# A nanobody against a bacterial sugar transport protein

Our target was the B component of a mannitol/fructose-specific enzyme II from the bacterial phosphotransferase system, which couples sugar uptake to phosphorylation.

Target sequence: MDKKRIKILAVCGMGLGSSLVLKMTIEKALKELGLEGDVQTADIVTAKGAGLDVDVIITSKELAEQLGEVKVPIVTVKNYVNVKEFVEGLKRVLNL

Starting nanobody: EVKLVESGGGLVQPGGSLRLSCAASGSGAGLFIMGWYRQTPGKQRDLVADIFSVGRTNYGDSVKGRFTISRDNTKNTVYLQMNSLKPEDTAVYYCYGLRSKDNEYWGQGTQVTVSS

The predicted pose of the binder on its target:
């Protein structure tokens, strides 16, 4: 079971409350896609400083620019409560 | 519905190599995970290797270092390079695909026989 789980890093800016919203919306998107996964959250400093063992990063366009080049796909989202935006982004990067 | 079509099985001597291929076709042929399982008579199917669309791989312990899985997302095709084959690798190899937890697909299987 856990070998078929997608690992997602949600990169958040200011306000740790927004990390909970981002995580919840990602989990709703995974459920809609019928995928199982683990969602971690990190701020931009932690995300830049760590070799993270994840499959996909989800963040804002602004924070994606700050991350620069990374070895995993990035999904950018504008509205942290819009599940459709997350579903569409995940479909693109997961070849669905 | 997705259809998985395997190719590349056959008979090979111990120490030899084979390359299996499996193409996914049909409506919605993009798959999150593709891979290979194998089965010998009287036993359940065991994971040989799988690969996520993002490239993450998993291998069964008995094949690590000898087998290499890869995929081409533009062709919806998965490959298994099998090197240093041993008689215990003899089995029916099934292509596996996962779109979602409720949408799994299996090929019809291809026989691999490793024998002098």
């Amino acid at each position: 079971m856990d070998k078929k789980r997608i690992k997602i890093l949600a990169v958040c800016g200011m306000g740790l409350g927004s990390s909970l919203v981002l995580k919840m919306t990602i989990e709703k998107a995974l459920k809609e896609l019928g995928l199982e996964g683990d969602v971690q959250t990190a701020d931009i400093v932690t995300a830049k400083g760590a070799g993270l063992d994840v499959d996909v990063i989800i963040t804002s366009k602004e924070l994606a620019e700050q991350l620069g080049e990374v070895k995993v796909p990035i999904v950018t989202v504008k509205n942290y409560v819009n599940v459709k935006e997350f579903v569409e982004g995940l479909k693109r990067v997961l070849n669905l | 519905e997705v259809k998985l079509v395997e190719s590349g099985g056959g008979l090979v001597q111990p120490g030899g190599s084979l390359r299996l291929s499996c193409a996914a076709s049909g409506s919605g042929a993009g798959l999150f995970i593709m891979g290979w399982y194998r089965q010998t008579p009287g036993k359940q199917r065991d994971l040989v290797a799988d690969i996520f669309s993002v490239g993450r791989t998993n291998y069964g312990d008995s094949v690590k270092g000898r087998f290499t899985i890869s995929r081409d997302n533009t062709k919806n095709t998965v490959y298994l390079q099998m090197n240093s084959l041993k008689p215990e690798d003899t089995a029916v190899y099934y292509c596996y695909g996962l779109r979602s937890k409720d949408n799994e697909y299996w090929g019809q299987g291809t026989q691999v026989t490793v024998s002098s």

The site brought together the target's K4 to K7, L33 to L35, D55, V56, P73 and V93 to L96. Numbering runs sequentially along each chain, without an antibody scheme. Every structure and outcome here came from computation, and none from experiment.

## 1. Positions 52 and 56

We begin in CDR2, with F to Y at position 52 and R to M at position 56. F52 lay against the target's K4. R56 formed a salt bridge with target D55 and a hydrogen bond to the R5 backbone, close to the like-charged K7.

The predicted effect on affinity was strongly detrimental, and no reliable pose emerged. Methionine can replace neither polar bond, a plausible cause, although the tyrosine may have contributed.

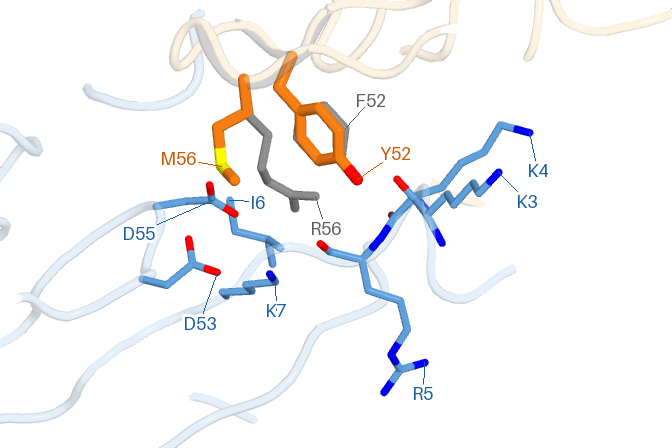
R to M at 56 and F to Y at 52, laid onto the earlier pose near target K4, R5 and D55, with old side chains gray, new ones orange and target residues blue. These views use one predicted model apiece and draw its polar contacts as dashes; the description keeps to bonds found in a majority of the models.

## 2. Positions 30, 32 and 54

Next came G to M at position 30 and F to L at position 32 in CDR1, with V to M at position 54 in CDR2. G30 grazed the target's N95 and L96, F32 sat against its I6, L35 and L94, and V54 met its D55.

As far as binding goes, the combination was predicted to be detrimental. M30 reached target N95 and M54 added L94, but L32 kept only I6. Binder S53 gained a backbone hydrogen bond to N95 while losing its packing on L94, and framework N73 lost N95. The longer methionines may have disturbed their neighbors.

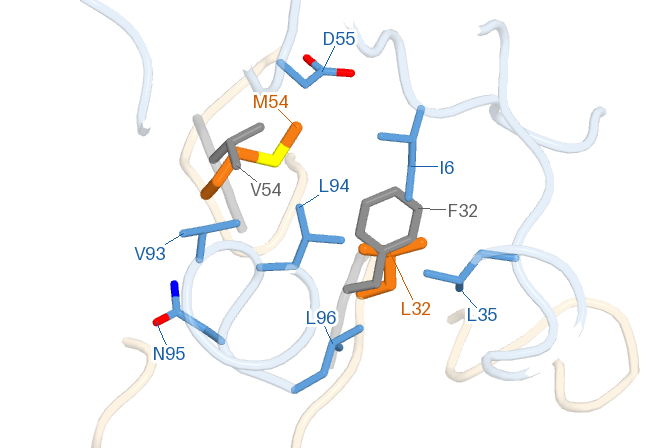
F to L at 32 and V to M at 54, beside target I6, D55 and L94.

## 3. Positions 32, 96 and 100

This design combined F to H at position 32 with two CDR3 swaps, Y to N at position 96 and S to N at position 100. F32 touched the target's I6, L35 and L94, Y96 its K4, and S100 its G34.

After these swaps, the binder was predicted to hold on more tightly than the starting design, and all three were carried forward. H32 kept the same partners, N96 nearly let go of K4, and N100 added a hydrogen bond to the target's L33 backbone. Binder V54 and K101 also gained packing on target P73 and G34, respectively. The new bond may have helped, but no swap was isolated.

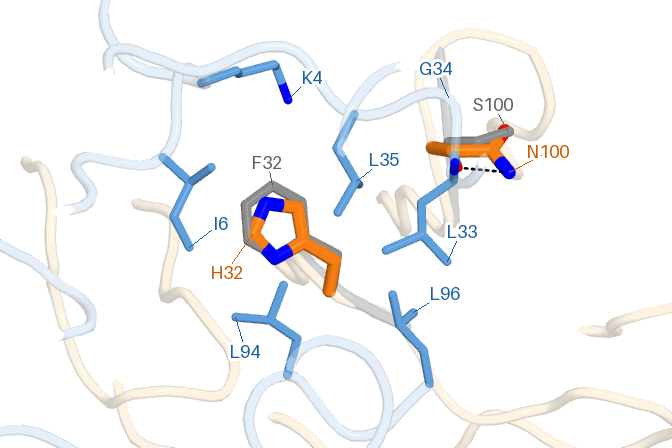
F to H at 32 and S to N at 100, near target L33, G34 and L94.

## 4. Positions 32, 100 and 101

Here we had H to F at position 32, N to K at position 100 and K to N at position 101. H32 contacted the target's I6, L35 and L94. N100 bonded to its L33 backbone, K101 made a backbone-to-backbone hydrogen bond with G34, and both rested on G34.

The computed effect on affinity was a large loss, with no dependable pose. Since F32 had been accommodated at the start, suspicion falls more on the CDR3 pair.

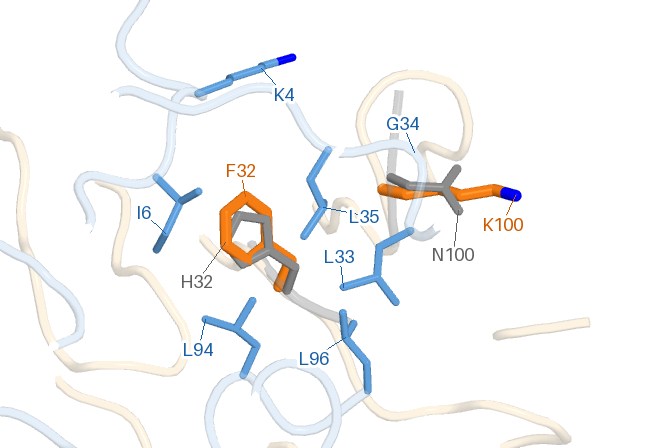
H to F at 32 and N to K at 100, near target L33, G34 and L35.

## 5. Positions 32, 53 and 54

H to F at position 32 appeared again, with S to L at position 53 and V to N at position 54. H32 sat on the same three hydrophobic residues. S53 touched target L94 and hydrogen-bonded to its backbone, while V54 lay against target D55 and P73.

For binding the target, this set was predicted to be highly detrimental, and the binder could not be placed with confidence. Leucine is bulkier than serine and has no hydroxyl, so it may have spoiled the fit at L94.

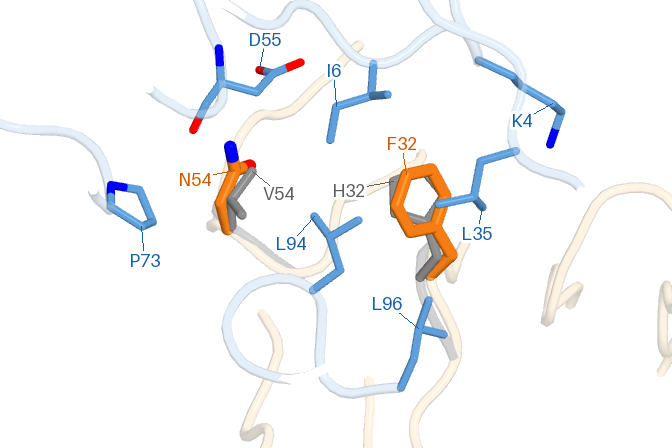
H to F at 32 and V to N at 54, laid onto the earlier pose near target D55, P73 and L94.

## 6. Position 32

Now take a single swap, H to L at position 32, where the histidine touched the target's I6, L35 and L94.

The modelled binder held on more tightly than the best design so far, and L32 was kept. Notice that leucine contacted only L94, so the contacts alone do not explain the gain. A compact, nonpolar side chain may simply suit this greasy patch. Leucine had also appeared in design 2, where the accompanying swaps may have masked its value.

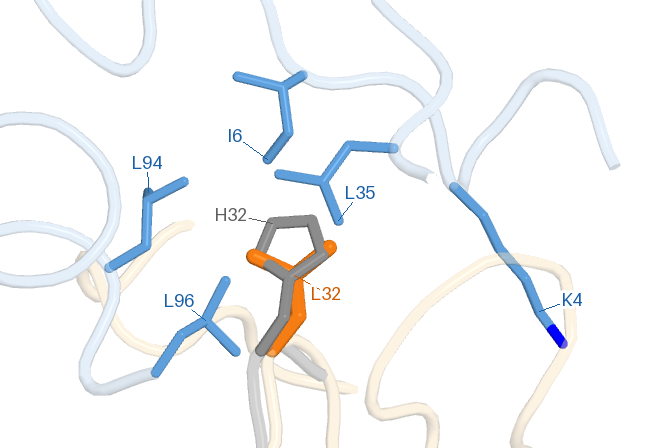
H to L at 32, beside target I6, L35 and L94.

## 7. Positions 52 and 100

This design made F to W at position 52 and N to S at position 100. By now F52 lay against the target's K4 and I6, and N100 against G34.

The expected effect on affinity was detrimental. W52 extended its reach to target R5, and S100 still touched G34. With no contact lost, the reason was unclear.

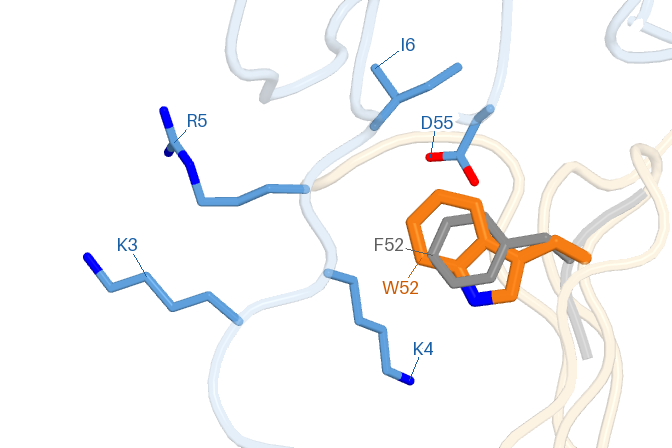
F to W at 52, beside target K4, R5 and I6.

## 8. Positions 52 and 96

F to W at position 52 was then paired with N to Y at position 96. F52 touched the target's K4 and I6, while N96 only brushed K4.

In terms of binding, the pair was predicted to be detrimental. W52 again added R5, and Y96 regained packing on K4. More contact did not improve the prediction, and the structure offered no clear reason.

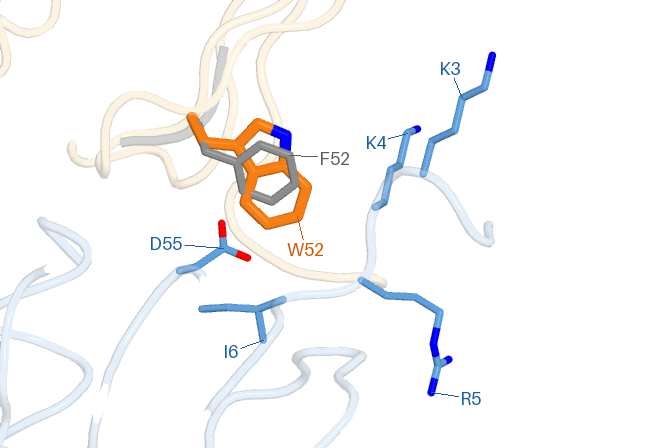
F to W at 52, with target K4, R5 and I6 alongside.

## 9. Positions 52 and 98

Here F to W at position 52 came with L to W at position 98 in CDR3. F52 met the target's K4 and I6, and L98 hardly reached K4.

After these swaps, the binder was predicted to grip more tightly than the best design so far, and both were retained. W52 covered target K4, R5 and I6, while W98 settled against K4 and L35. Broad aromatic rings suit the carbon stretch of a lysine and a neighboring leucine. Designs 7 and 8 point toward W98 as the useful difference, though it was never tested without W52.

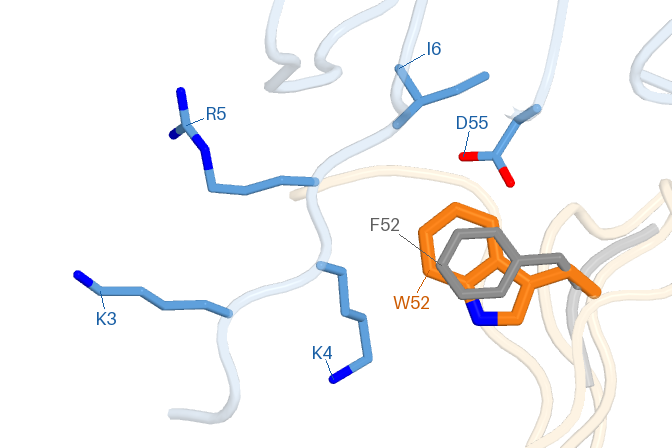
F to W at 52, near target K4, R5 and I6.

## 10. Positions 98, 100 and 101

Three CDR3 swaps followed: W to Q at position 98, N to Y at position 100 and K to H at position 101. W98 covered the target's K4 and L35. N100 and K101 lay on G34, bonding to the L33 and G34 backbones, respectively.

The predicted effect on affinity was severely detrimental, leaving no trustworthy pose. Losing the large ring while putting two others near the target's backbone may have unseated the loop.

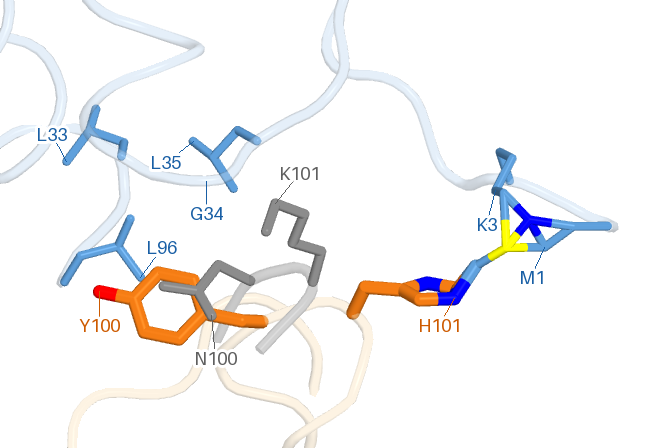
N to Y at 100 and K to H at 101, near target L33, G34 and L35.

## 11. Positions 33, 52 and 101

Next were I to K at position 33, W to K at position 52 and K to F at position 101. I33 and W52 both touched the target's K4, W52 also met R5 and I6, and K101 held G34.

As far as binding goes, the computed result was much worse, and the pose changed. Binder K33 had no stable partner, K52 sat near the target's like-charged K23, and F101 lay against target K7, D38, Q40 and V54. The new lysines were probably repelled by the positive patch around K4.

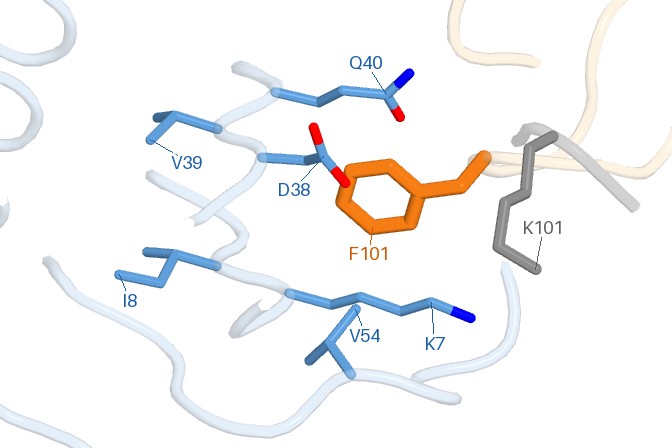
K to F at 101, with the old binder laid onto the new pose near target K7, D38, Q40 and V54.

## 12. Positions 30 and 33

Back in CDR1, we had G to I at position 30 and I to Q at position 33. G30 skimmed the target's N95 and L96, and I33 leaned on its K4.

With these swaps, the binder was expected to hold on far more loosely than the best design so far, and no convincing pose was found. Isoleucine may have restricted a loop that needed glycine's flexibility, or glutamine may have offered K4 a poorer packing surface.

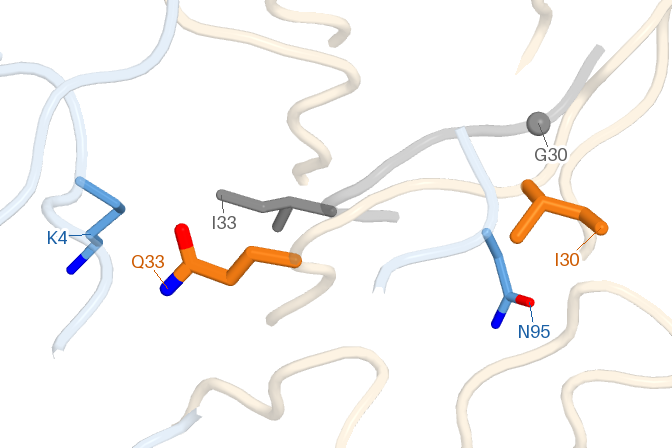
G to I at 30 and I to Q at 33, near target K4 and N95.

## 13. Positions 53, 56 and 104

This design carried S to A at position 53, R to Q at position 56 and E to R at position 104. S53 bonded to the target's L94 backbone, and R56 to its R5 backbone and D55. E104, in CDR3, had no lasting target contact.

The modelled effect on affinity was strongly detrimental, and the pose was uncertain. The swaps removed a hydroxyl and the charge needed for the salt bridge, either of which could have mattered.

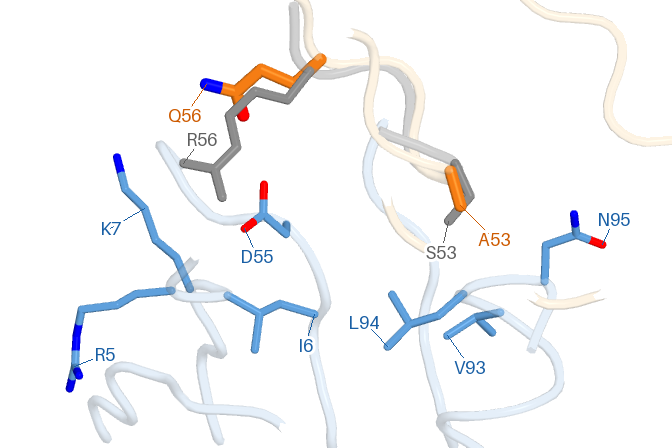
R to Q at 56 and S to A at 53, laid onto the earlier pose near target R5, D55 and L94.

## 14. Positions 32 and 56

Then came L to Y at position 32 and R to S at position 56. L32 rested on the target's L94, while R56 bridged to D55 and bonded to the R5 backbone.

For binding, the pair was predicted to be very detrimental, and the nanobody docked differently. Y32 bonded to the target's G51 backbone and touched its D53 and V54, while S56 bonded to target Q40. Losing the arginine anchor may have released the original pose.

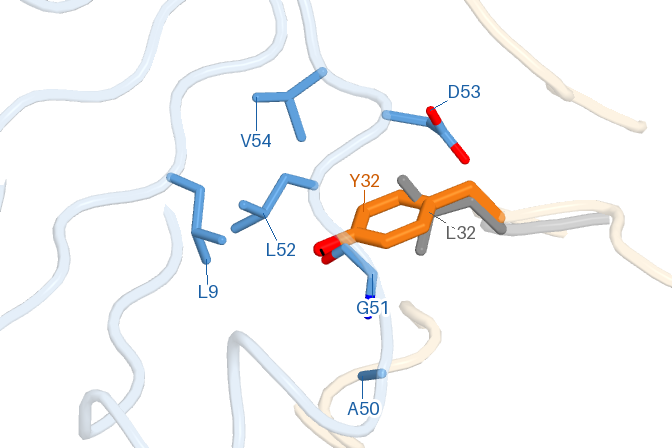
L to Y at 32, with the old binder laid onto the new pose near target G51, D53 and V54.

## 15. Positions 32 and 99

Here the swaps were L to R at position 32 and R to L at position 99. L32 touched the target's L94, and R99, in CDR3, lightly brushed its L35 and L96.

Afterward, the predicted hold was far looser than that of the best design so far, with no credible pose. A charge facing the target's leucines was a likely cost, though position 99 could share the blame.

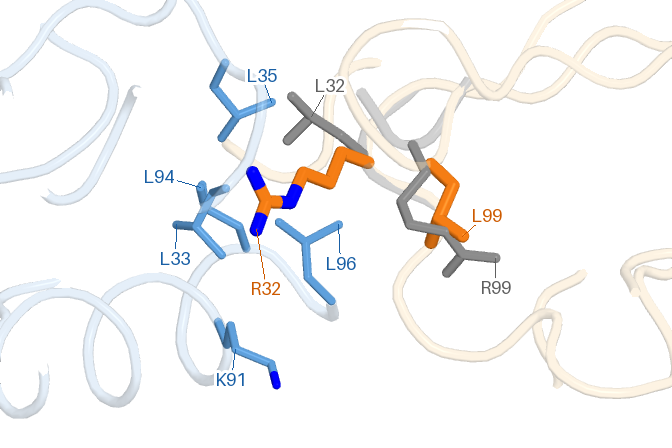
L to R at 32 and R to L at 99, laid onto the earlier pose near target L35, L94 and L96.

## 16. Positions 30 and 32

This design paired G to R at position 30 with L to F at position 32. G30 was just within reach of the target's N95 and L96, and L32 lay on its L94.

The computed effect on affinity was detrimental. R30 bonded to target N95, F32 touched I6 and L94, and binder R99 gained target L96. However, R56 lost its hydrogen bond to the R5 backbone, and framework N76 lost its bond to N95. The new contacts seem to have displaced more useful ones.

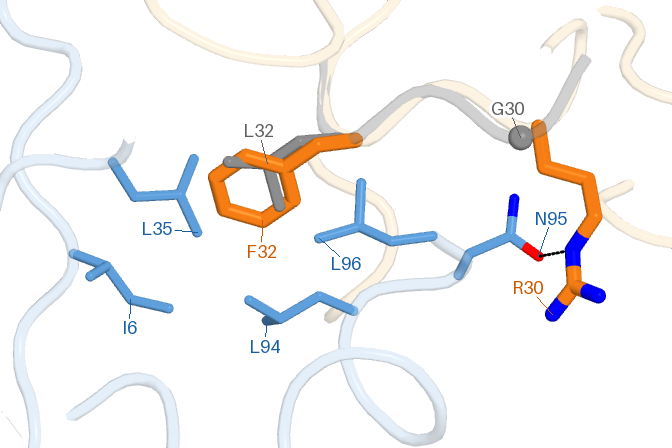
L to F at 32 and G to R at 30, near target I6, L94 and N95.

## 17. Position 31

Consider L to H at position 31 in CDR1. The leucine made only glancing contact with the target's L94, N95 and L96.

As far as binding goes, this single swap was predicted to be highly detrimental, and no reliable pose remained. Such light contacts do not explain so large a loss, so perhaps L31 helped shape the loop.

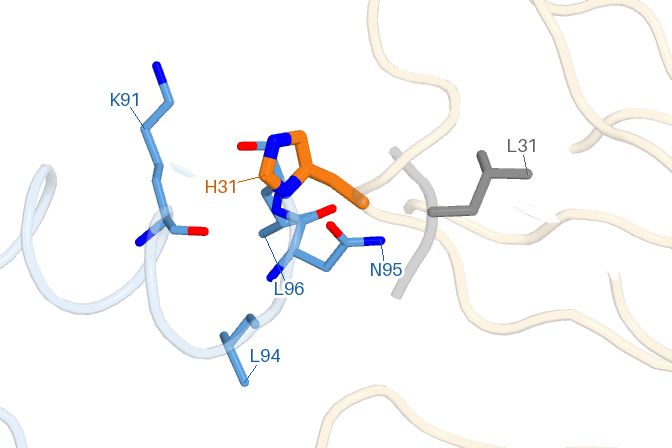
L to H at 31, laid onto the earlier pose near target L94, N95 and L96.

## What this target wants from a binder

The best overall was design 9, which carried L32, W52, N96, W98 and N100. It was predicted to bind far better than the start, with a confidently modelled interface.

Final sequence: EVKLVESGGGLVQPGGSLRLSCAASGSGAGLLIMGWYRQTPGKQRDLVADIWSVGRTNYGDSVKGRFTISRDNTKNTVYLQMNSLKPEDTAVYYCNGWRNKDNEYWGQGTQVTVSS

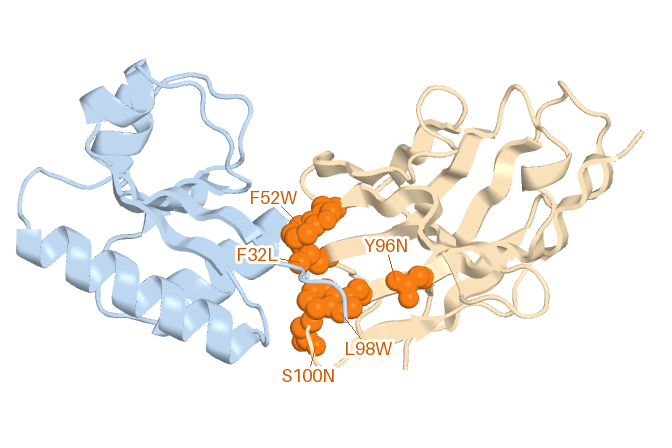
The final complex, with the target pale blue, the binder pale orange and the side chains that differ from the start as orange spheres.

The predictions favored nonpolar surfaces around the target's K4, supplied by binder I33, W52 and W98, although W52 came out ahead only alongside W98. Against target L94 they favored leucine at position 32, the only gain traced to a single swap.

They also favored keeping the polar anchors: R56 for target D55 and the R5 backbone, a small hydrogen-bonding S53 for L94, and N100 and K101 along the L33 and G34 backbone. Binder V54 against D55, and framework N73 and N76 against N95, completed the interface. Most of these assignments remained inferences from grouped swaps or from the structure alone.

The predictions argued against lysines facing the target's K4, arginine at position 32, larger residues in place of G30 and histidine in place of L31. Throughout, extra contacts were a poor guide, particularly when they came at the expense of existing hydrogen bonds.